Editing a nanobody against a RelE/ParE family toxin

The target is a bacterial type II toxin-antitoxin system RelE/ParE family toxin: MSYKIIPTEYFKQQVRRLQKSYPHIRNDLKGLSKILRQNHKAGRALGRGIYKIRLKSSDIPKGKRGGYRVITYVVDEEQKIRLLTIYIKPKKTTITDDEIMRIVQKEGLI

The starting binder is a nanobody, numbered sequentially along its chain: QVQLVESGGGLVQAGGSLRLSCAASGSISSFRFTGWYRQAPGKQRELVAAILSGLSAYYADSVKGRFTLSRDNAKNTVYLQMNSLKPEDTAVYYCNVMGGGSYWGQGTQVTVSS

Nothing here is measured; every structure and every outcome is a computed prediction.

Could R to G at position 32 and F to A at 33 in CDR1, with G to E at 99 in CDR3, boost the binder's affinity?

Result: No, predicted binding falls sharply. In the parent, our best design so far, R32 forms a salt bridge with target E77, hydrogen-bonds to target Y73 and rests against target V75, while F33 touches target I110. The variant finds no reliable pose. Losing those side chains and adding an acid near E77 could each contribute.

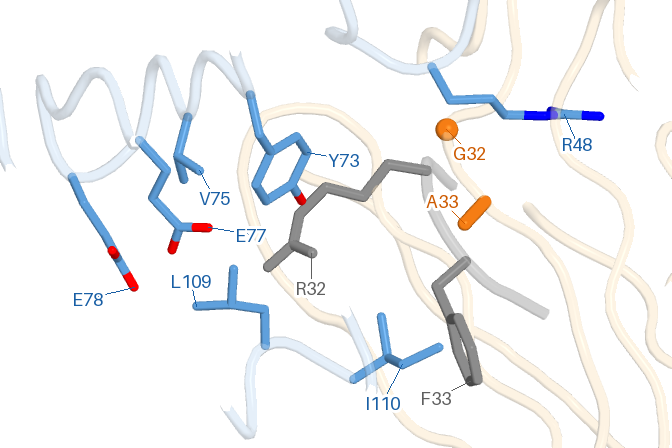
R32G and F33A near target Y73, V75, E77 and I110, with old side chains gray, new ones orange and target residues blue. Throughout, dashed lines are the polar contacts of just the one model drawn; the text goes by what most predictions agree on, which may be fewer bonds.

Do F to A at position 31, S to A at 53, G to K at 99 and S to D at 102 strengthen or weaken the complex?

Result: They are predicted to weaken it greatly. The parent's S53, in CDR2, hydrogen-bonds to the backbone of target R48, and alanine lacks its hydroxyl. The other edited residues touch the target lightly at most. With no dependable pose, we cannot single out a cause.

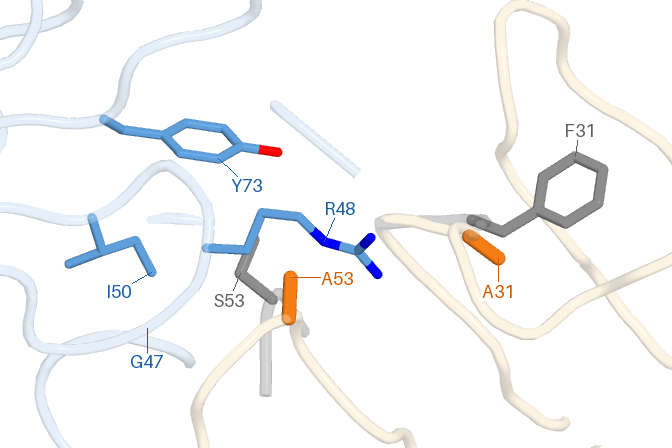
S53A and F31A near target R48 and I50, laid onto the parent's pose.

What's the verdict on F to L at position 31, F to W at 33, S to G at 53 and S to T at 56?

Result: Unfavorable, with much weaker predicted binding and an uncertain placement. The edits look mild, yet they alter binder residues that meet target R48, I110 and D97, the last hydrogen-bonded by S56. Their effects cannot be separated.

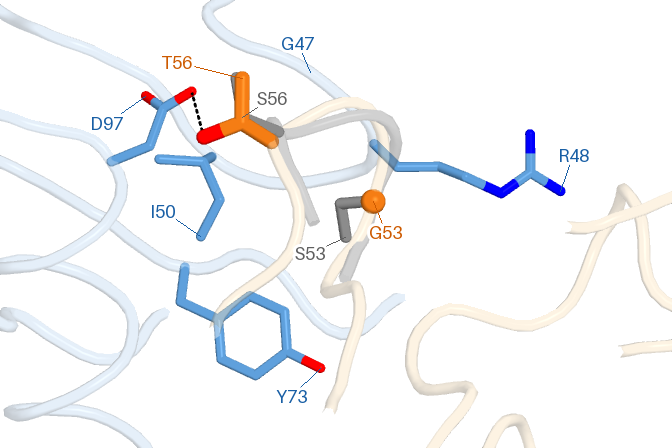
S53G and S56T near target R48, I50 and D97.

Does S to E at position 53 alone sacrifice binding strength?

Result: Yes, a great deal of predicted strength is lost, and no convincing pose remains. An acid beside target R48 sounds attractive, but binder S53 meets that residue backbone to backbone. So close an approach probably leaves little room for a long, charged side chain.

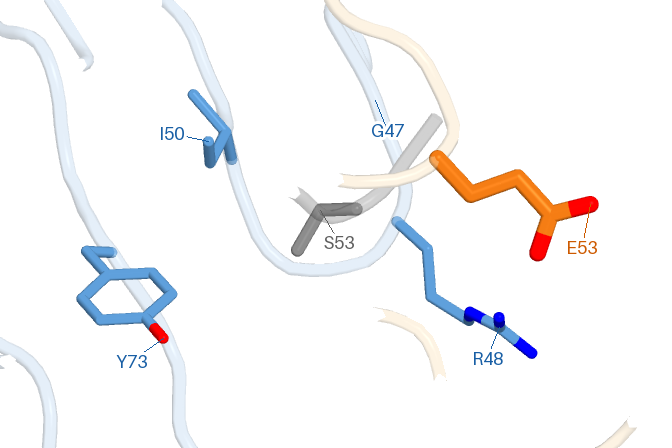
S53E near target R48 and I50, laid onto the parent's pose.

Say we engineer S to T at position 30, F to Y at 31, R to V at 32 and G to P at 100. Gain, loss or no real change?

Result: A large predicted loss, with no settled pose. Binder S30, F31 and G100 only graze the target, so the missing R32 salt bridge to target E77 is a natural suspect, though this variant does not isolate it.

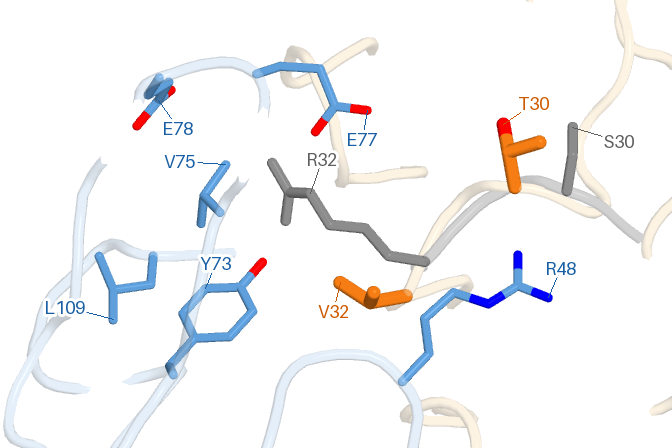
R32V and S30T near target R48, V75 and E77.

Could S to P at position 30, in CDR1, boost affinity?

Result: No, predicted binding drops severely, and the binder cannot be placed with confidence. The parent's S30 merely brushes target R48, but neighboring S29 hydrogen-bonds to that residue through its backbone. Proline restricts the backbone and may distort this stretch of loop.

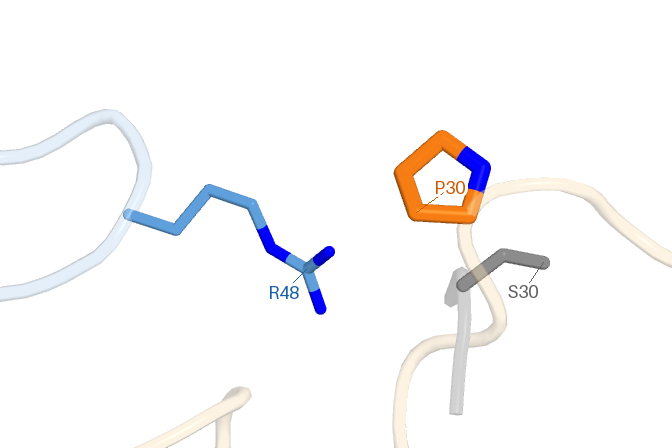
S30P near target R48, laid onto the parent's pose.

Does S to N at position 56, in CDR2, strengthen or weaken the complex?

Result: It is predicted to strengthen it. Asparagine, another small hydrogen-bonding residue, keeps serine's backbone and side-chain bonds to target D97, and binder Y58 now also leans on target D98. The loop may sit better against that helix, although the contacts at 56 do not explain the gain. This variant becomes the parent.

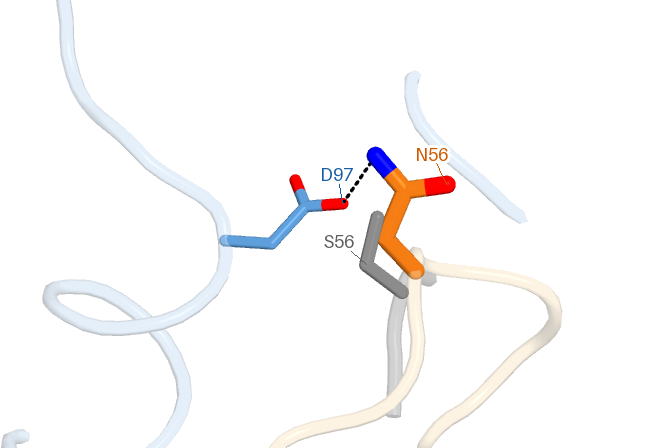
S56N beside target D97.

What's the verdict on F to H at position 31, R to Q at 32, S to E at 53 and G to D at 54?

Result: Unfavorable, as predicted binding drops steeply and no trustworthy pose emerges. Glutamine cannot supply the positive charge that binder R32 offers target E77, and glutamate at 53, facing target R48, has already fared badly alone. Either might be enough.

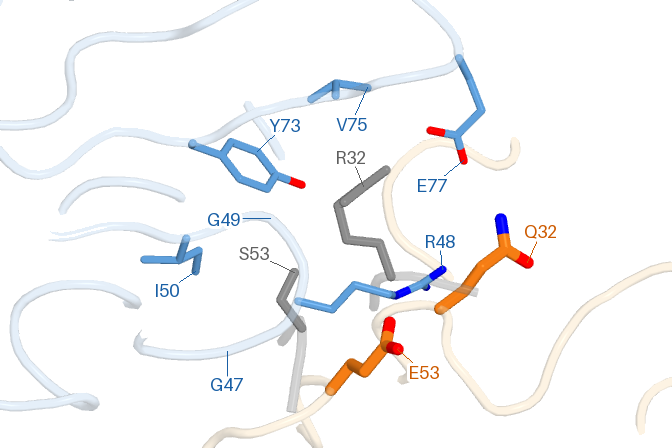
R32Q and S53E near target R48, Y73 and E77, laid onto the parent's pose.

Does F to A at position 31 alone sacrifice binding strength?

Result: Yes, heavily, in the prediction, and the pose becomes unreliable. In this parent, F31 hydrogen-bonds to target R48 through its backbone, which alanine could also do. The contacts leave the loss unexplained.

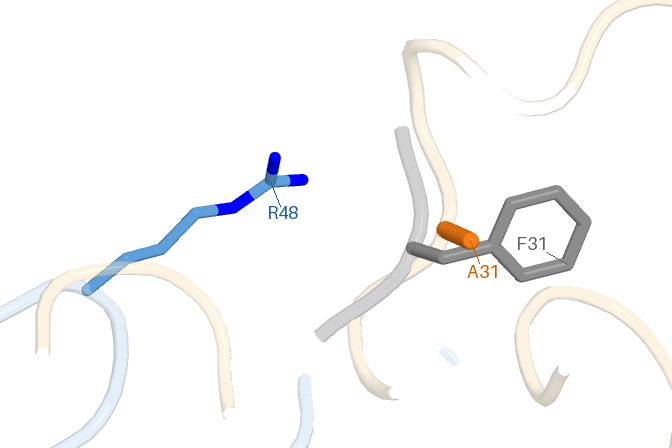
F31A near target R48.

Say we engineer Y to W at position 58, in CDR2. Gain, loss or no real change?

Result: No real change is predicted. The larger ring keeps tyrosine's contacts with target D98 and M101 and extends to Q105. Meanwhile, binder F31 loses its bond to target R48, and framework L47 leaves target M101. These shifts may cancel, and the parent keeps Y58.

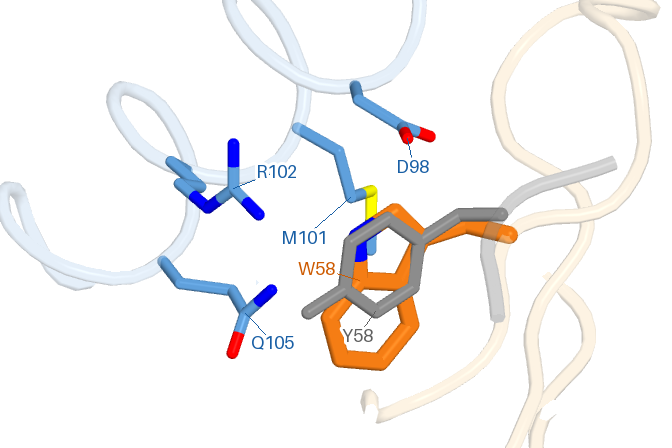
Y58W beside target D98, M101 and Q105.

Could L to R at position 52, N to S at 56 and G to S at 99 boost affinity?

Result: No, binding is expected to be far weaker, with no clear pose. The parent's L52, in CDR2, nestles among target I50, Y73, M101 and V104. Burying a charge in that hydrophobic patch is a plausible cause, though the edits come together.

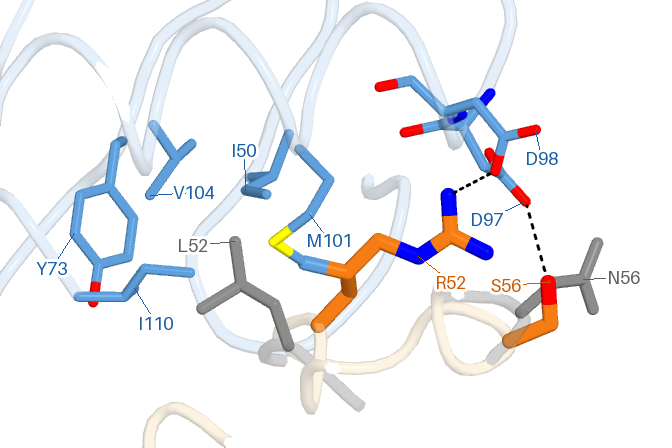
L52R and N56S near target I50, Y73, D97, M101 and V104.

Do F to A at position 31, S to A at 53 and M to Q at 98 strengthen or weaken the complex?

Result: They strengthen it in the prediction. Binder A31 and A53 keep their backbone bonds to target R48, and A53 still fits against target R48 and I50 without the hydroxyl. Binder Q98, in CDR3, touches target I110 less than methionine does, while R32 regains target V75. The contacts do not explain why alanine at 31 is costly alone yet acceptable here. All three edits pass into the new parent.

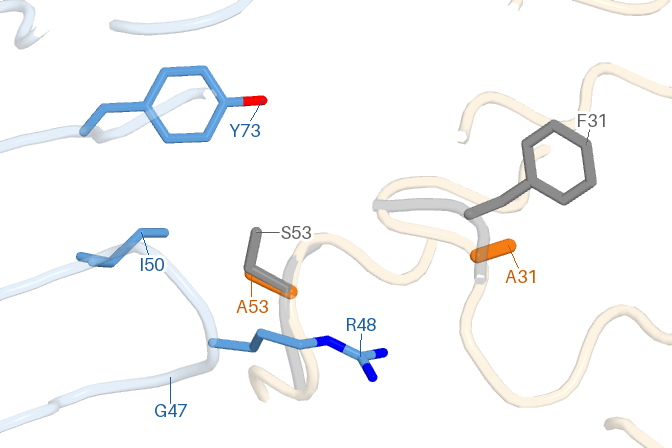
S53A and F31A near target R48 and I50.

What's the verdict on F to L at position 33, L to V at 55, A to F at 57 and G to N at 99?

Result: Unfavorable, with far weaker predicted binding and an unresolved pose. The parent's F33 covers target M101 and I110, and its L55 lies against target L46, I50, D97 and I100. Smaller side chains may leave gaps there, but the edits at 57 and 99 could also matter.

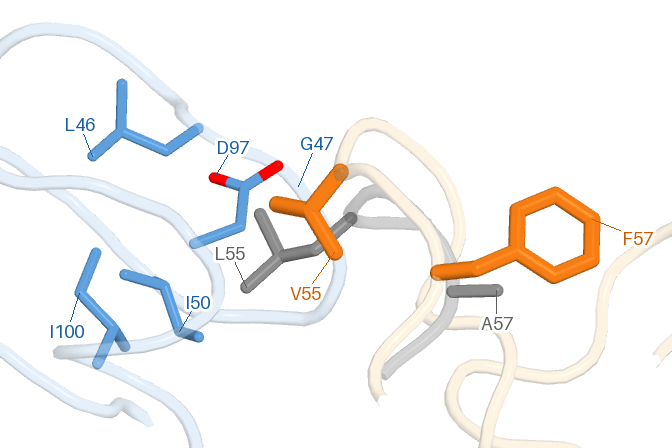
L55V and A57F near target L46, I50, D97 and I100.

Does L to I at position 52 sacrifice binding strength?

Result: Yes, predicted strength falls a long way. Isoleucine holds on to target M101 and V104 but loses I50 and Y73. Binder A53 also slips off target I50, R32 off V75, and L47 off M101. Isoleucine is as large as leucine but branches nearer the backbone, so shape appears to matter as well as hydrophobicity.

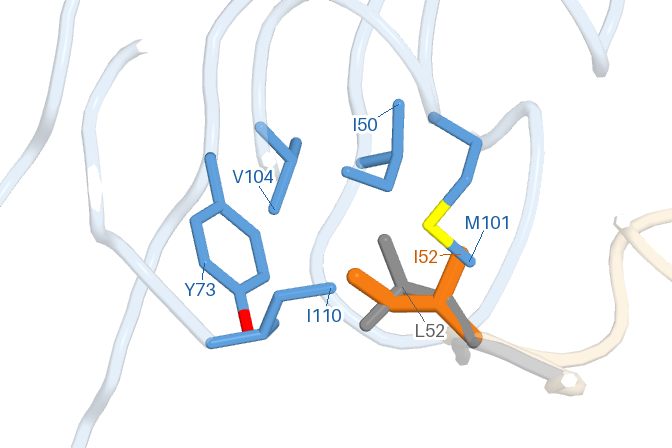
L52I near target I50, Y73, M101 and V104.

Say we return N to S at position 56. Gain, loss or no real change?

Result: No real change in predicted binding. Serine keeps the bonds to target D97, although binder R32, L47 and Y58 lose touch with target V75, M101 and D98, respectively. Asparagine's earlier advantage seems to depend on the surrounding sequence. The parent retains N56.

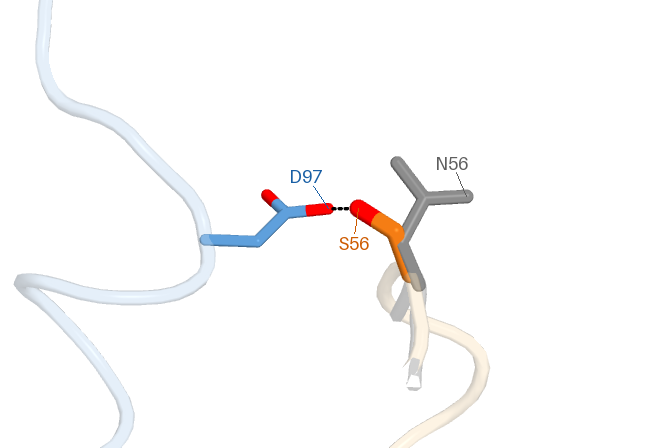
N56S beside target D97.

Could N to S at position 56, A to P at 57, Y to W at 58 and G to K at 99 boost affinity?

Result: Yes, they are predicted to boost binding. Binder S56 still holds target D97, and W58 spans target D98, M101 and Q105. Binder P57 and K99 make no lasting contact, and framework D61 loses its salt bridge to target R102, from which the like-charged binder K64 also withdraws. Proline may steady CDR2, but no edit earns individual credit, and those at 56 and 58 are neutral alone in earlier parents. All four carry forward.

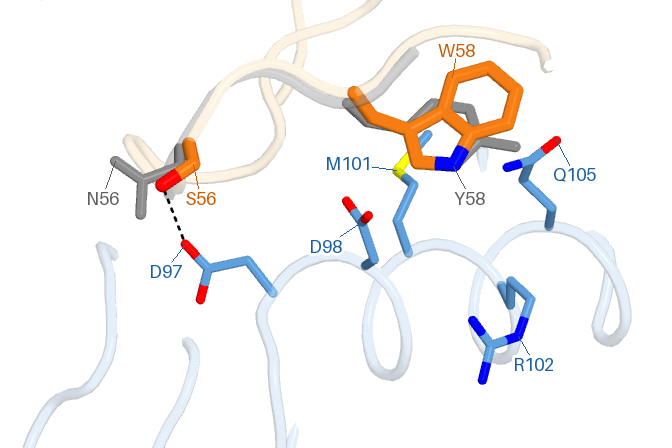
Y58W and N56S near target D97, D98, M101 and Q105.

Do S to D at position 30, R to Y at 32 and L to I at 52 strengthen or weaken the complex?

Result: They weaken it greatly in the prediction. Binder D30 keeps the backbone bond to target R48. Binder Y32 rests on target R48 and V75 but loses arginine's bonds to E77 and Y73. Binder I52 again misses target I50 and Y73, so it probably contributes, given its cost alone.

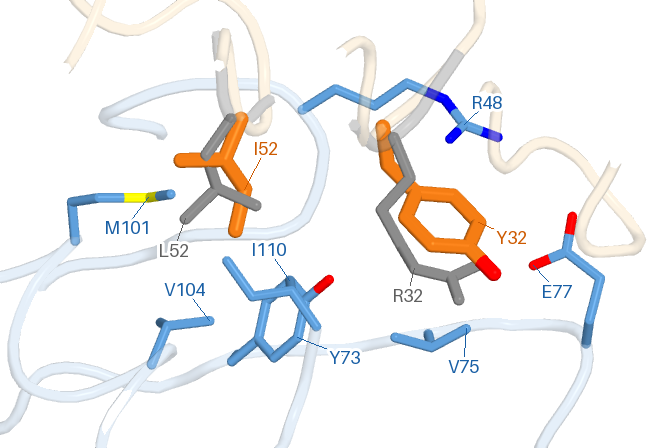
L52I and R32Y near target R48, Y73, V75, E77, M101 and V104.

What's the verdict on S to K at position 30?

Result: Indifferent, with no real change predicted. Lysine keeps the backbone bond to target R48 and also lies against it, while binder A31 gains a backbone bond there. Like charges may offset the added contact. The parent keeps S30.

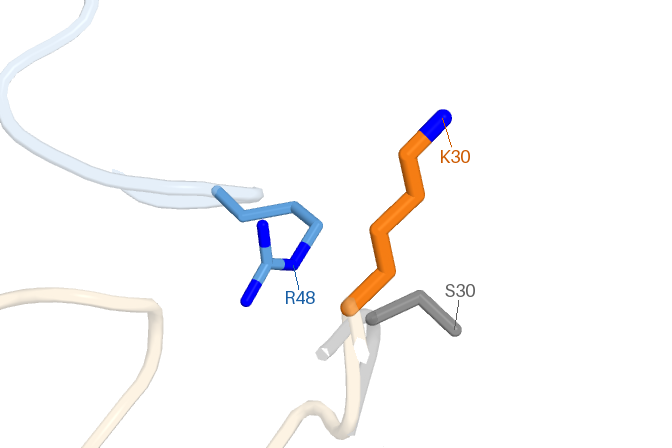
S30K beside target R48.

The best design overall is that last parent, predicted with a confident interface to bind far better than the start. It carries F to A at position 31, S to A at 53, A to P at 57, Y to W at 58, M to Q at 98 and G to K at 99: QVQLVESGGGLVQAGGSLRLSCAASGSISSARFTGWYRQAPGKQRELVAAILAGLSPWYADSVKGRFTLSRDNAKNTVYLQMNSLKPEDTAVYYCNVQKGGSYWGQGTQVTVSS

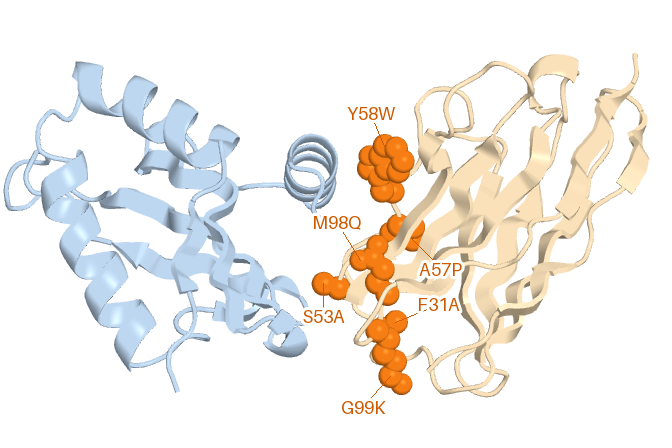
The final complex, with the target pale blue, the binder pale orange and side chains that differ from the start as orange spheres.

What does this target want? The predictions favor leucine at binder position 52, filling the patch of target I50, Y73, M101 and V104, with L55 and F33 covering hydrophobic surface nearby. They favor arginine at 32 to pair with target E77, although it is never replaced alone. Target R48 is held largely through the binder's backbone at 29, 30 and 53, and a small side chain suits 53. Serine or asparagine at 56 serves target D97, and tyrosine or tryptophan at 58 lies along the helix around target M101.

The predictions argue against isoleucine at 52, glutamate at 53 and proline at 30. They also favor judging edits in combination, since alanine at 31 is costly alone yet belongs to the best design.